Target, a PilZ domain-containing protein from Methylophaga: MSQDYEEKRSFTRMRVETTVRFSVNRNSDITYEGLSRDLSATGLLMQADYAPPLGAELHLEMHTDNERLPPFVADGEVLRVEADPAESGKYLISVALNSTQ

Starting antibody Fv: VH: EVQLQESGPSLVKPSQTLSLTCSVTGDISGNPFWSWIRKFPGNKLEYMGYILNDGDAFYHPSLKSRISITRDTSKNQYYLQLNSVTTEDTATYYCARLNSPYWGQGTSVTVSS VL: DIVLTQSPATLSVTPGDSVSLSCRASQSVNGSLHWYQQKSHESPRLLIKYVSTLESGIPSRFSGSGSGTDFTLSINSVETEDFGMYFCQQSTPTPITFGGGTKLEIK

Modelled complex:
């Protein structure tokens, strides 16, 4: 049951805000943007002005300022959507990441 | 494929705590939402809340002071506790997975003295 | 809380008729609108997810449409097994809420 994951994660938690581009429920005709707030191997916290549905499947790409690094590509599922108390019109979105590519 | 089954008492006295169990079988990977919903007499549905795979729970604000949803991963079960019940808590209670076809068959609970 | 208002409360039809059931949200739900059928003594059955996506195993006579705050469940040529309650549900933002239901009954 846990052979797909190590108890100790191999990823260093990334705290650098980067642009996240994502599509919802495989509708690639529409792409949304957000800013990452916290990223690990299994989870993403991002801020966006679009609130995706709870339980929706996201396909997402993150591009850092370091052009030598390939973009981080992942699929995930929306766990939480909350209004950002610090910024009107923004949402904090928690995503469970299913796989990375 | 996932199967869900509610169990617990069918009659609870006012002021007591209602405790229900949802037993889950089948492939539980994916969908991280473990939910409780109830249907009142008169066909009104209420989404009571859910617990996520990581143990974090969300509750409807009207229930937040008296509801608890917990999980035992070793038994593939999750639980509803609703404190201080009144006759207004009489309902059919369902466990379910969010936005999915997987619902239990429901268990009827009457709150009466 | 987002209020989902379903209309009509009761819809009486003859098998073979085509019908539309309305669900109106008090504010935008960003496509998080789902439809369930519930027959007497049964659990809710998911019909449509995310406005218009038909759940696997649901007959193609069911379809969903809408955007923003106004949503419709359509049944093309109602069959006798379609009579029962229909509920809409939204899942963004929280809390998750249901509409009050539409009863589809035989005329």
């Amino acid at each position: 049951m846990s052979q797909d994951y190590e108890e100790k994660r191999s990823f260093t938690r990334m705290r650098v805000e980067t642009t996240v581009r994502f599509s919802v429920n495989r509708n690639s005709d529409i792409t949304y943007e957000g800013l990452s707030r916290d990223l690990s191997a299994t989870g993403l916290l991002m801020q966006a002005d679009y609130a995706p549905p709870l339980g929706a499947e996201l396909h997402l790409e993150m591009h850092t300022d370091n052009e030598r690094l390939p973009p981080f590509v992942a699929d995930g599922e929306v766990l939480r959507v909350e209004a950002d108390p610090a910024e009107s019109g923004k949402y904090l979105i928690s995503v469970a990441l299913n796989s990375t590519q | 494929e996932v199967q869900l089954q509610e169990s617990g008492p069918s009659l609870v006295k006012p002021s007591q705590t209602l405790s229900l169990t949802c037993s889950v079988t089948g492939d539980i990977s994916g969908n991280p939402f473990w939910s409780w919903i109830r249907k009142f007499p008169g066909n009104k549905l209420e989404y009571m809340g859910y617990i996520l795979n990581d143990g974090d729970a969300f509750y409807h604000p009207s229930l937040k002071s008296r509801i608890s949803i917990t999980r035992d991963t070793s038994k593939n079960q999750y639980y509803l506790q609703l404190n201080s019940v009144t006759t207004e808590d009489t309902a059919t209670y369902y466990c379910a997975r969010l936005n999915s076809p997987y619902w239990g068959q429901g268990t009827s609970v009457t709150v009466s003295s | 809380d987002i209020v989902l208002t379903q209309s009509p409360a009761t819809l009486s039809v003859t098998p073979g008729d085509s019908v539309s059931l309305s669900c109106r949200a008090s504010q935008s739900v960003n496509g998080s609108l789902h439809w369930y059928q519930q027959k007497s003594h049964e659990s809710p059955r998911l019909l449509i997810k995310y406005v218009s996506t038909l759940e696997s195993g649901i007959p193609s006579r069911f379809s969903g449409s809408g955007s923003g705050t106004d949503f419709t469940l359509s049944i093309n040529s109602v069959e006798t097994e379609d009579f029962g309650m229909y509920f809409c549900q939204q899942s963004t933002p929280t809390p998750i809420t249901f509409g009050g239901g539409t009863k589809l009954e035989i005329k």

The site combines a loop running from Tyr50 to Leu54, nearby Asn25, and strand residues including Gly55, Ala56, Glu77, Leu79 and Arg80. Target residues carry no prefix, while H: and L: mark the antibody's heavy and light chains, each numbered sequentially. Every structure and outcome here is a model's prediction, untested by experiment. Each step mutates the incumbent, the best design so far, and is compared with it.

Q: What does L:p.Gly31Tyr/L:p.Ser32Ile do in CDR-L1?

A: The variant is far less likely to bind, by the model, and is discarded. L:Gly31 grazed Pro53 and L:Ser32 rested against it, but now no reliable pose emerges. Two larger side chains may overcrowd the proline.

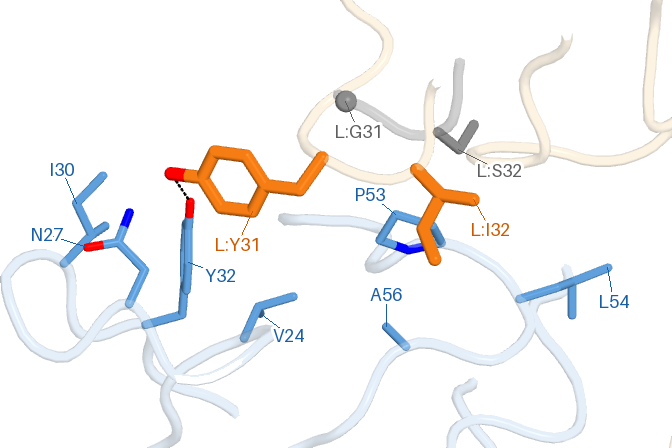
L:p.Gly31Tyr/L:p.Ser32Ile near target Pro53, Leu54 and Ala56, with old side chains gray, new ones orange and target residues blue. Only one of the repeated predictions is pictured each time, with dashes for its possible hydrogen bonds; the text follows the consensus of the predictions, so the two can differ.

Q: How about H:p.Leu98Phe/L:p.Tyr50Leu/L:p.Ile96Phe?

A: By the score it is far inferior, so the start stays. H:Leu98 lay against Leu54, which L:Ile96 brushed. L:Tyr50, in CDR-L2, covered Asn25, Pro53 and Ala56 and hydrogen-bonded to the Gly55 backbone. The variant cannot be placed with confidence; losing that ring is one possible cause.

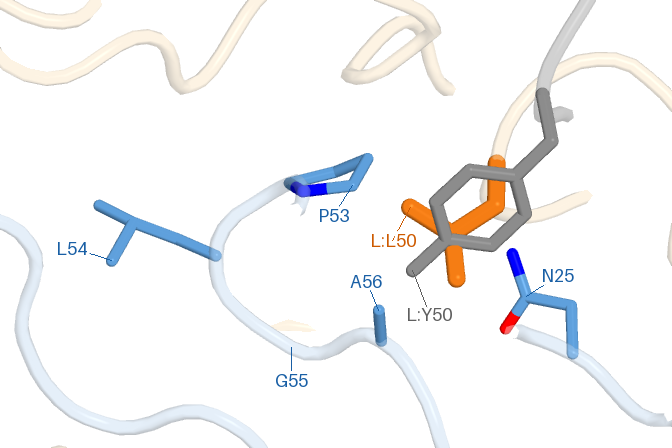
L:p.Tyr50Leu with target Asn25, Pro53, Gly55 and Ala56.

Q: What comes of L:p.Gly31Val/L:p.Thr92Glu/L:p.Ile96Phe?

A: The score is about level, and the incumbent stands. L:Val31 only skims Pro53, as glycine did. L:Phe96 reaches Leu54 better, but L:Glu92 gives up threonine's Pro53 packing and its hydrogen bond to the Leu54 backbone. H:Leu98 and H:Asn99 also release Leu54, so gains and losses may cancel.

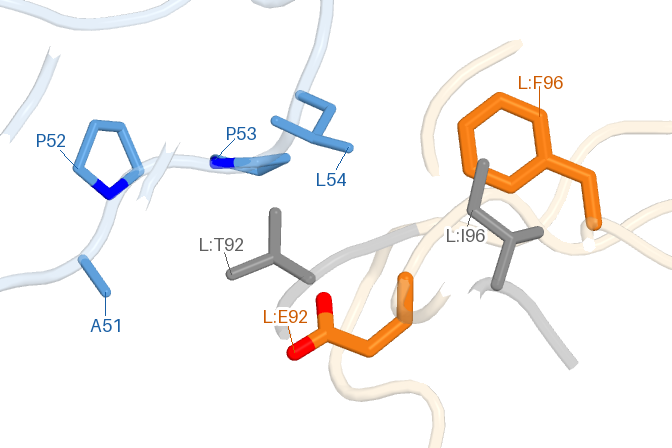
L:p.Thr92Glu/L:p.Ile96Phe beside target Ala51 to Leu54.

Q: What happens with L:p.Ser32Ala/L:p.Pro93Glu?

A: This design is more likely to bind, by the model, and becomes the incumbent. L:Ala32 sits against Pro53 as serine did, and a methyl plausibly suits that nonpolar ring. In CDR-L3, L:Glu93 grazes Leu54, where proline had no lasting contact. However, L:Tyr50 loses Gly55 and Ala56, and L:Thr92 loosens from Pro53, so the contacts do not readily explain the gain.

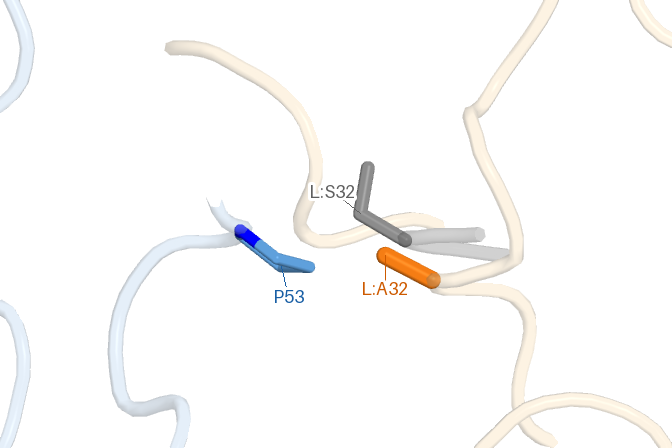
L:p.Ser32Ala next to target Pro53.

Q: Where does H:p.Pro32Asn/L:p.Tyr50Trp lead?

A: To a design superior by the score, which takes over. L:Trp50 keeps Asn25 and Pro53 and extends across Gly55 and Ala56, small residues that probably leave room for a broad indole. In CDR-H1, H:Asn32 retains proline's contact with Leu79 but not Glu77, which H:Phe33 picks up. H:Asn99 loses its bond to the Leu54 backbone. Neither mutation can take sole credit.

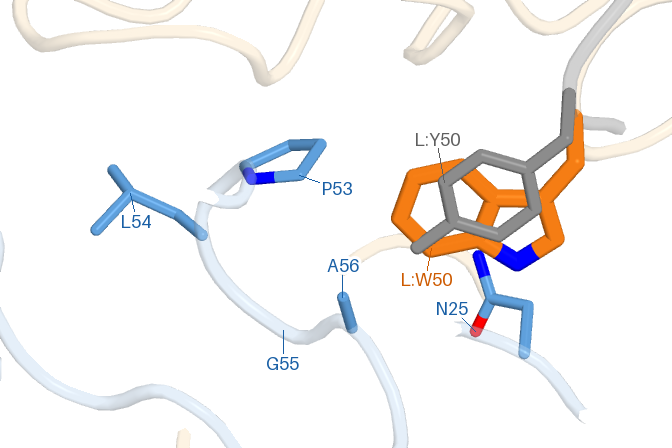
L:p.Tyr50Trp with target Asn25 and Pro53 to Ala56.

Q: And H:p.Leu52Glu/L:p.Glu93Ser?

A: The model finds binding far less likely, with no dependable pose, and the pair is dropped. H:Leu52, in CDR-H2, lay against Leu79 and Arg80, while L:Glu93 hardly met Leu54. Glutamate might seem to suit arginine, but here it would put charge against a leucine and near two binder aspartates.

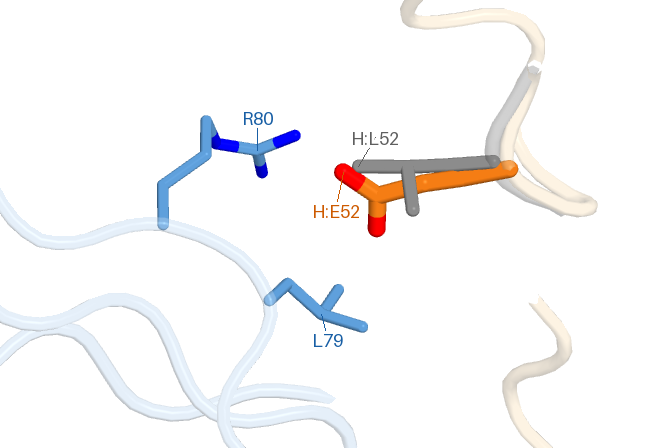
H:p.Leu52Glu near target Leu79 and Arg80, with the variant overlaid on the earlier design's pose.

Q: What follows from H:p.Asp54Glu/L:p.Trp50Phe?

A: A design far inferior by the score, and not retained. H:Glu54 preserves aspartate's salt bridge with Arg80, but L:Phe50 reaches only Asn25 and Pro53, uncovering Gly55 and Ala56. H:Leu52 also leaves Arg80, and L:Asn30 loses its hydrogen bond to target Tyr50. The smaller ring may contribute, though the longer acid could too.

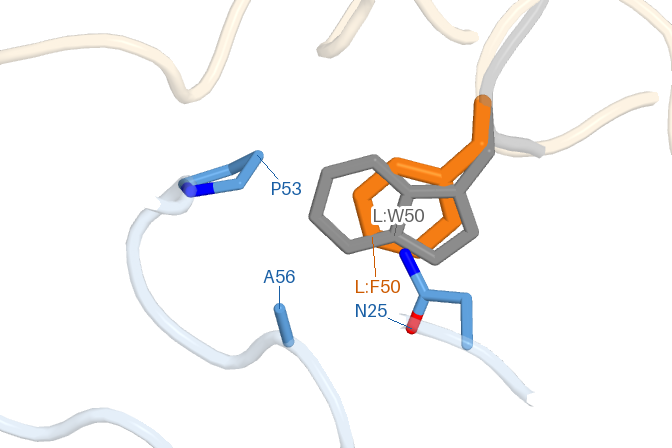
L:p.Trp50Phe near target Asn25, Pro53 and Ala56, with the old binder overlaid on the new pose.

Q: How does H:p.Asn32His/H:p.Phe33Leu fare?

A: It is less likely to bind, by the model, and is set aside. H:His32 trades Leu79 packing for a hydrogen bond to Glu77. H:Leu33 keeps Leu54 and Leu79 but misses Gly55 and Glu77, which phenylalanine also spanned. The new bond apparently cannot repay the lost coverage.

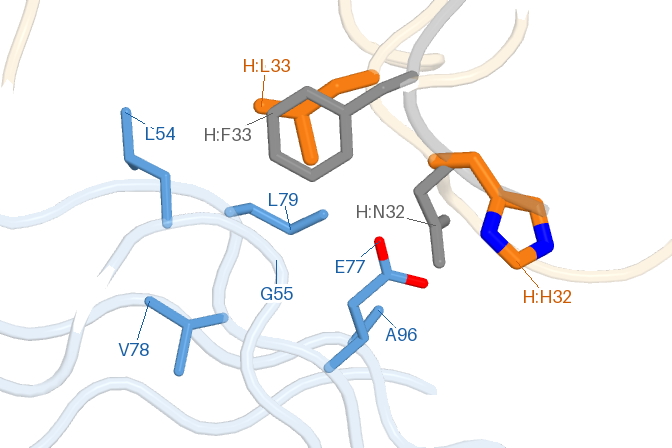
H:p.Asn32His/H:p.Phe33Leu among target Leu54, Gly55, Glu77 and Leu79.

Q: What about L:p.Asn30Asp/L:p.Trp50Tyr?

A: The score marks it inferior, leaving the incumbent in place. L:Asn30 lay against target Tyr50 and hydrogen-bonded to it and to the Ala51 backbone; L:Asp30 holds nothing consistently. L:Tyr50, like phenylalanine, falls short of Gly55 and Ala56. Either loss could matter.

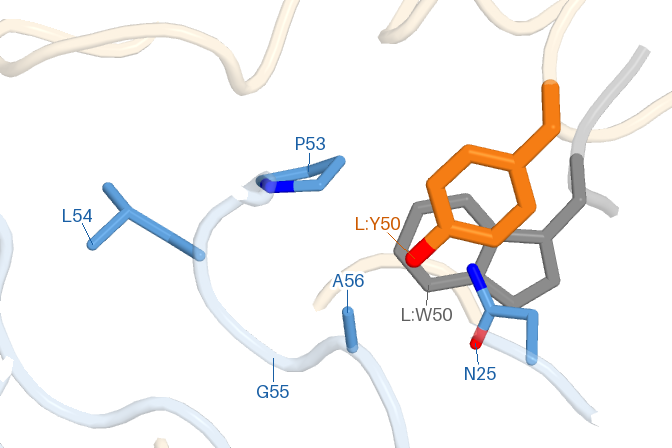
L:p.Trp50Tyr with target Asn25 and Pro53 to Ala56.

Q: What is the effect of H:p.Asn99Trp/L:p.Trp50Ile?

A: Binding becomes far less likely, by the model, and both are rejected. H:Asn99, in CDR-H3, only brushed Leu54, while L:Trp50 stretched from Asn25 to Ala56. No trustworthy pose remains. Isoleucine cannot supply a flat aromatic face, and the added tryptophan may not fit.

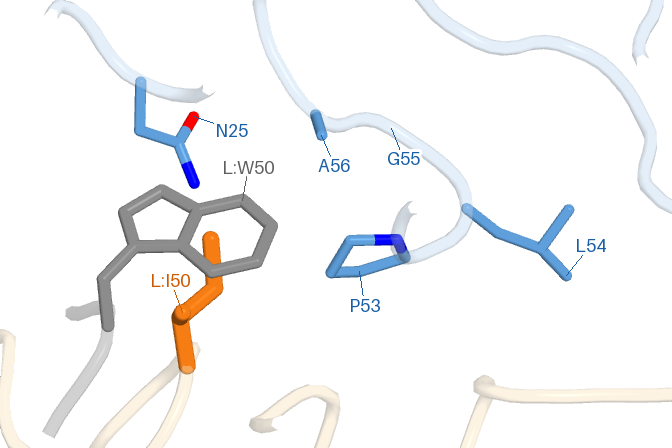
L:p.Trp50Ile near target Asn25, Pro53, Gly55 and Ala56.

Q: How do H:p.Leu98Val/L:p.Asn30Arg compare?

A: They are inferior by the score, and neither is kept. The shorter H:Val98 no longer holds Leu54. L:Arg30 still donates a hydrogen bond to the Ala51 backbone but abandons target Tyr50, whose ring may prefer a compact neighbour.

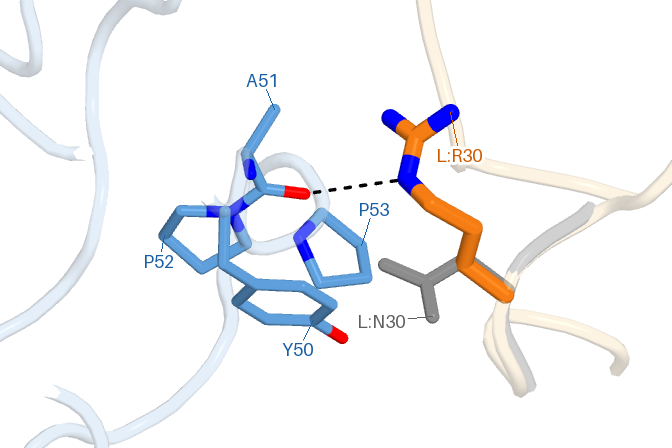
L:p.Asn30Arg beside target Tyr50 to Pro53.

Q: What does H:p.Asn32Gly/L:p.Trp50Tyr bring?

A: A design the model considers less likely to bind, so the incumbent remains. H:Gly32 has no side chain for Leu79, and L:Tyr50 again leaves Gly55 and Ala56 bare. H:Asn31 steps in at Glu77 and Leu79, but H:Leu52 and H:Leu98 lose their packing, suggesting a looser fit overall.

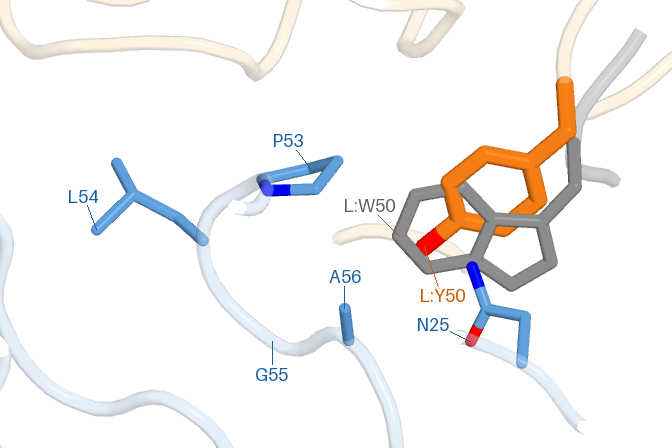
L:p.Trp50Tyr against target Asn25 and Pro53 to Ala56.

Q: What of H:p.Leu98Ile/H:p.Asn99Asp?

A: Far inferior by the score, the pair goes no further. H:Ile98 merely skims Leu54, where leucine packed, and H:Asp99 stays as marginal as asparagine. H:Arg97 even gains a salt bridge with Glu77. These shifts hardly explain so large a drop, though an acid beside nonpolar Leu54 may be costly.

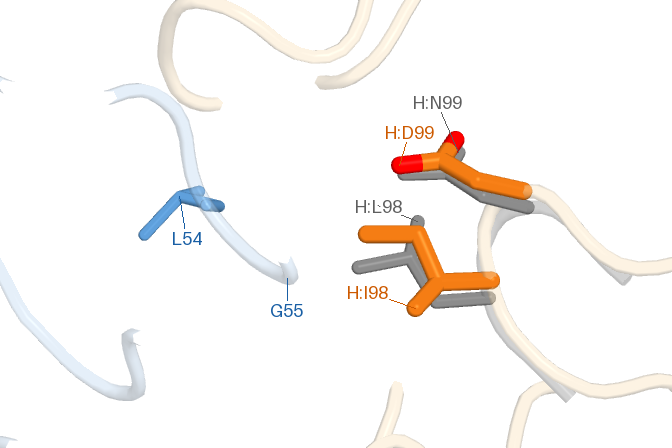
H:p.Leu98Ile/H:p.Asn99Asp near target Leu54 and Gly55.

Q: What results from L:p.Asn30Asp/L:p.Thr92Arg/L:p.Thr94Ser?

A: By the model it is more likely to bind, and it becomes the incumbent. Where threonine only grazed Pro53 and Leu54, L:Arg92 hydrogen-bonds to the Ala51 and Pro52 backbone, whose carbonyls suit a guanidinium donor. L:Asp30 drops the Ala51 bond, keeps its hold on target Tyr50 and adds Pro53. L:Ser94 remains peripheral to Leu54, and H:Leu98 loses that residue. Since L:Asp30 made no stable contact earlier, its value probably depends on its neighbours, perhaps the arginine.

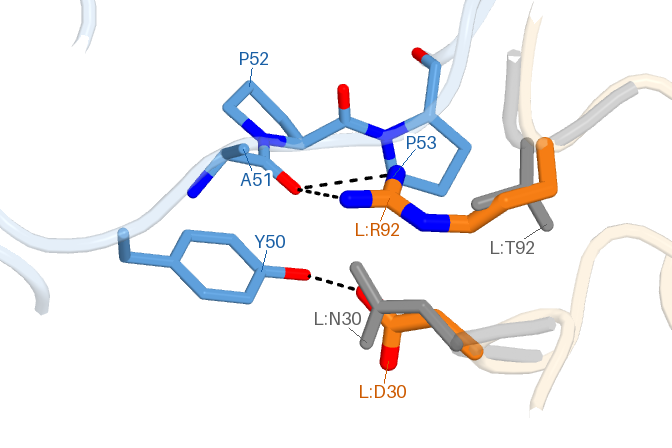
L:p.Asn30Asp/L:p.Thr92Arg along target Tyr50 to Pro53.

Q: What do H:p.Asp54Ser/L:p.Asp30Glu do?

A: They prove inferior by the score and are not adopted. Neutral H:Ser54 forfeits the Arg80 salt bridge. The longer L:Glu30 loses the hydrogen bond to target Tyr50 and only brushes the loop. Both charge and reach plausibly matter.

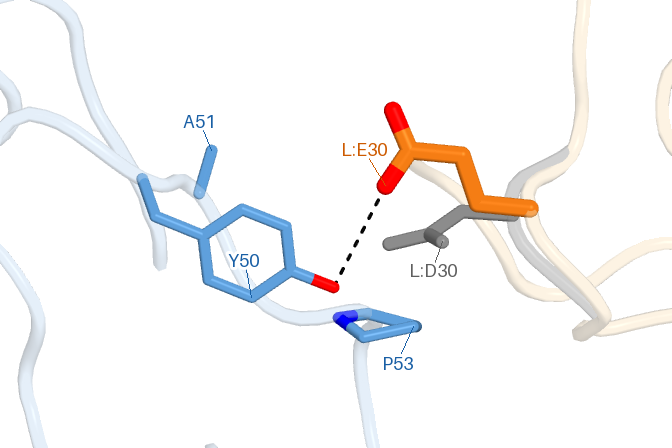
L:p.Asp30Glu near target Tyr50, Ala51 and Pro53.

The best design carries H:p.Pro32Asn and L:p.Asn30Asp/L:p.Ser32Ala/L:p.Tyr50Trp/L:p.Thr92Arg/L:p.Pro93Glu/L:p.Thr94Ser. It is far superior to the start by the score, with a confidently predicted interface.

Its sequence: VH: EVQLQESGPSLVKPSQTLSLTCSVTGDISGNNFWSWIRKFPGNKLEYMGYILNDGDAFYHPSLKSRISITRDTSKNQYYLQLNSVTTEDTATYYCARLNSPYWGQGTSVTVSS VL: DIVLTQSPATLSVTPGDSVSLSCRASQSVDGALHWYQQKSHESPRLLIKWVSTLESGIPSRFSGSGSGTDFTLSINSVETEDFGMYFCQQSRESPITFGGGTKLEIK

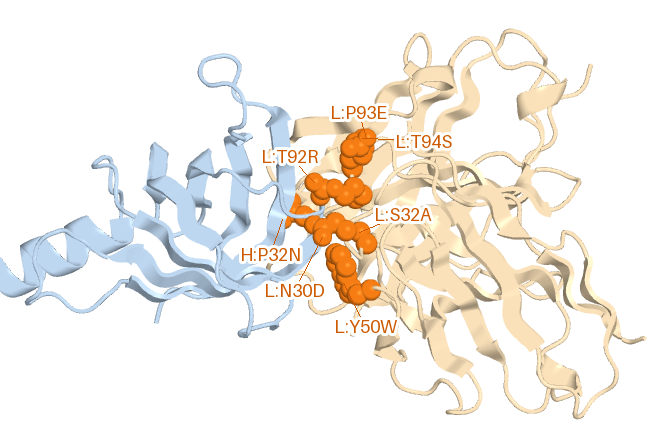
The whole final complex, with the target pale blue, the binder pale orange and side chains that differ from the start as orange spheres.

What does this target want? With the caveat that mutations always came in groups, the predictions favor a broad aromatic, L:Trp50, over Asn25, Pro53, Gly55 and Ala56, and a small L:Ala32 against Pro53. Along the loop they favor a short polar L:Asp30 at target Tyr50, together with the donor L:Arg92 at the Ala51 and Pro52 backbone, while L:Ser91 pairs backbone to backbone with Leu54.

On the strands, they favor aromatic H:Phe33 spanning from Leu54 to Leu79, with H:Asn32 and nonpolar H:Leu52 also against Leu79. Complementary charges complete the site: H:Asp54 and H:Asp56 meet Arg80, which H:Phe58 flanks, and H:Arg97 meets Glu77.

The predictions argue against smaller side chains at L:50 or H:33, bulk at L:32, longer side chains at L:30, acids at H:52 or H:99, and removing the charge at H:54.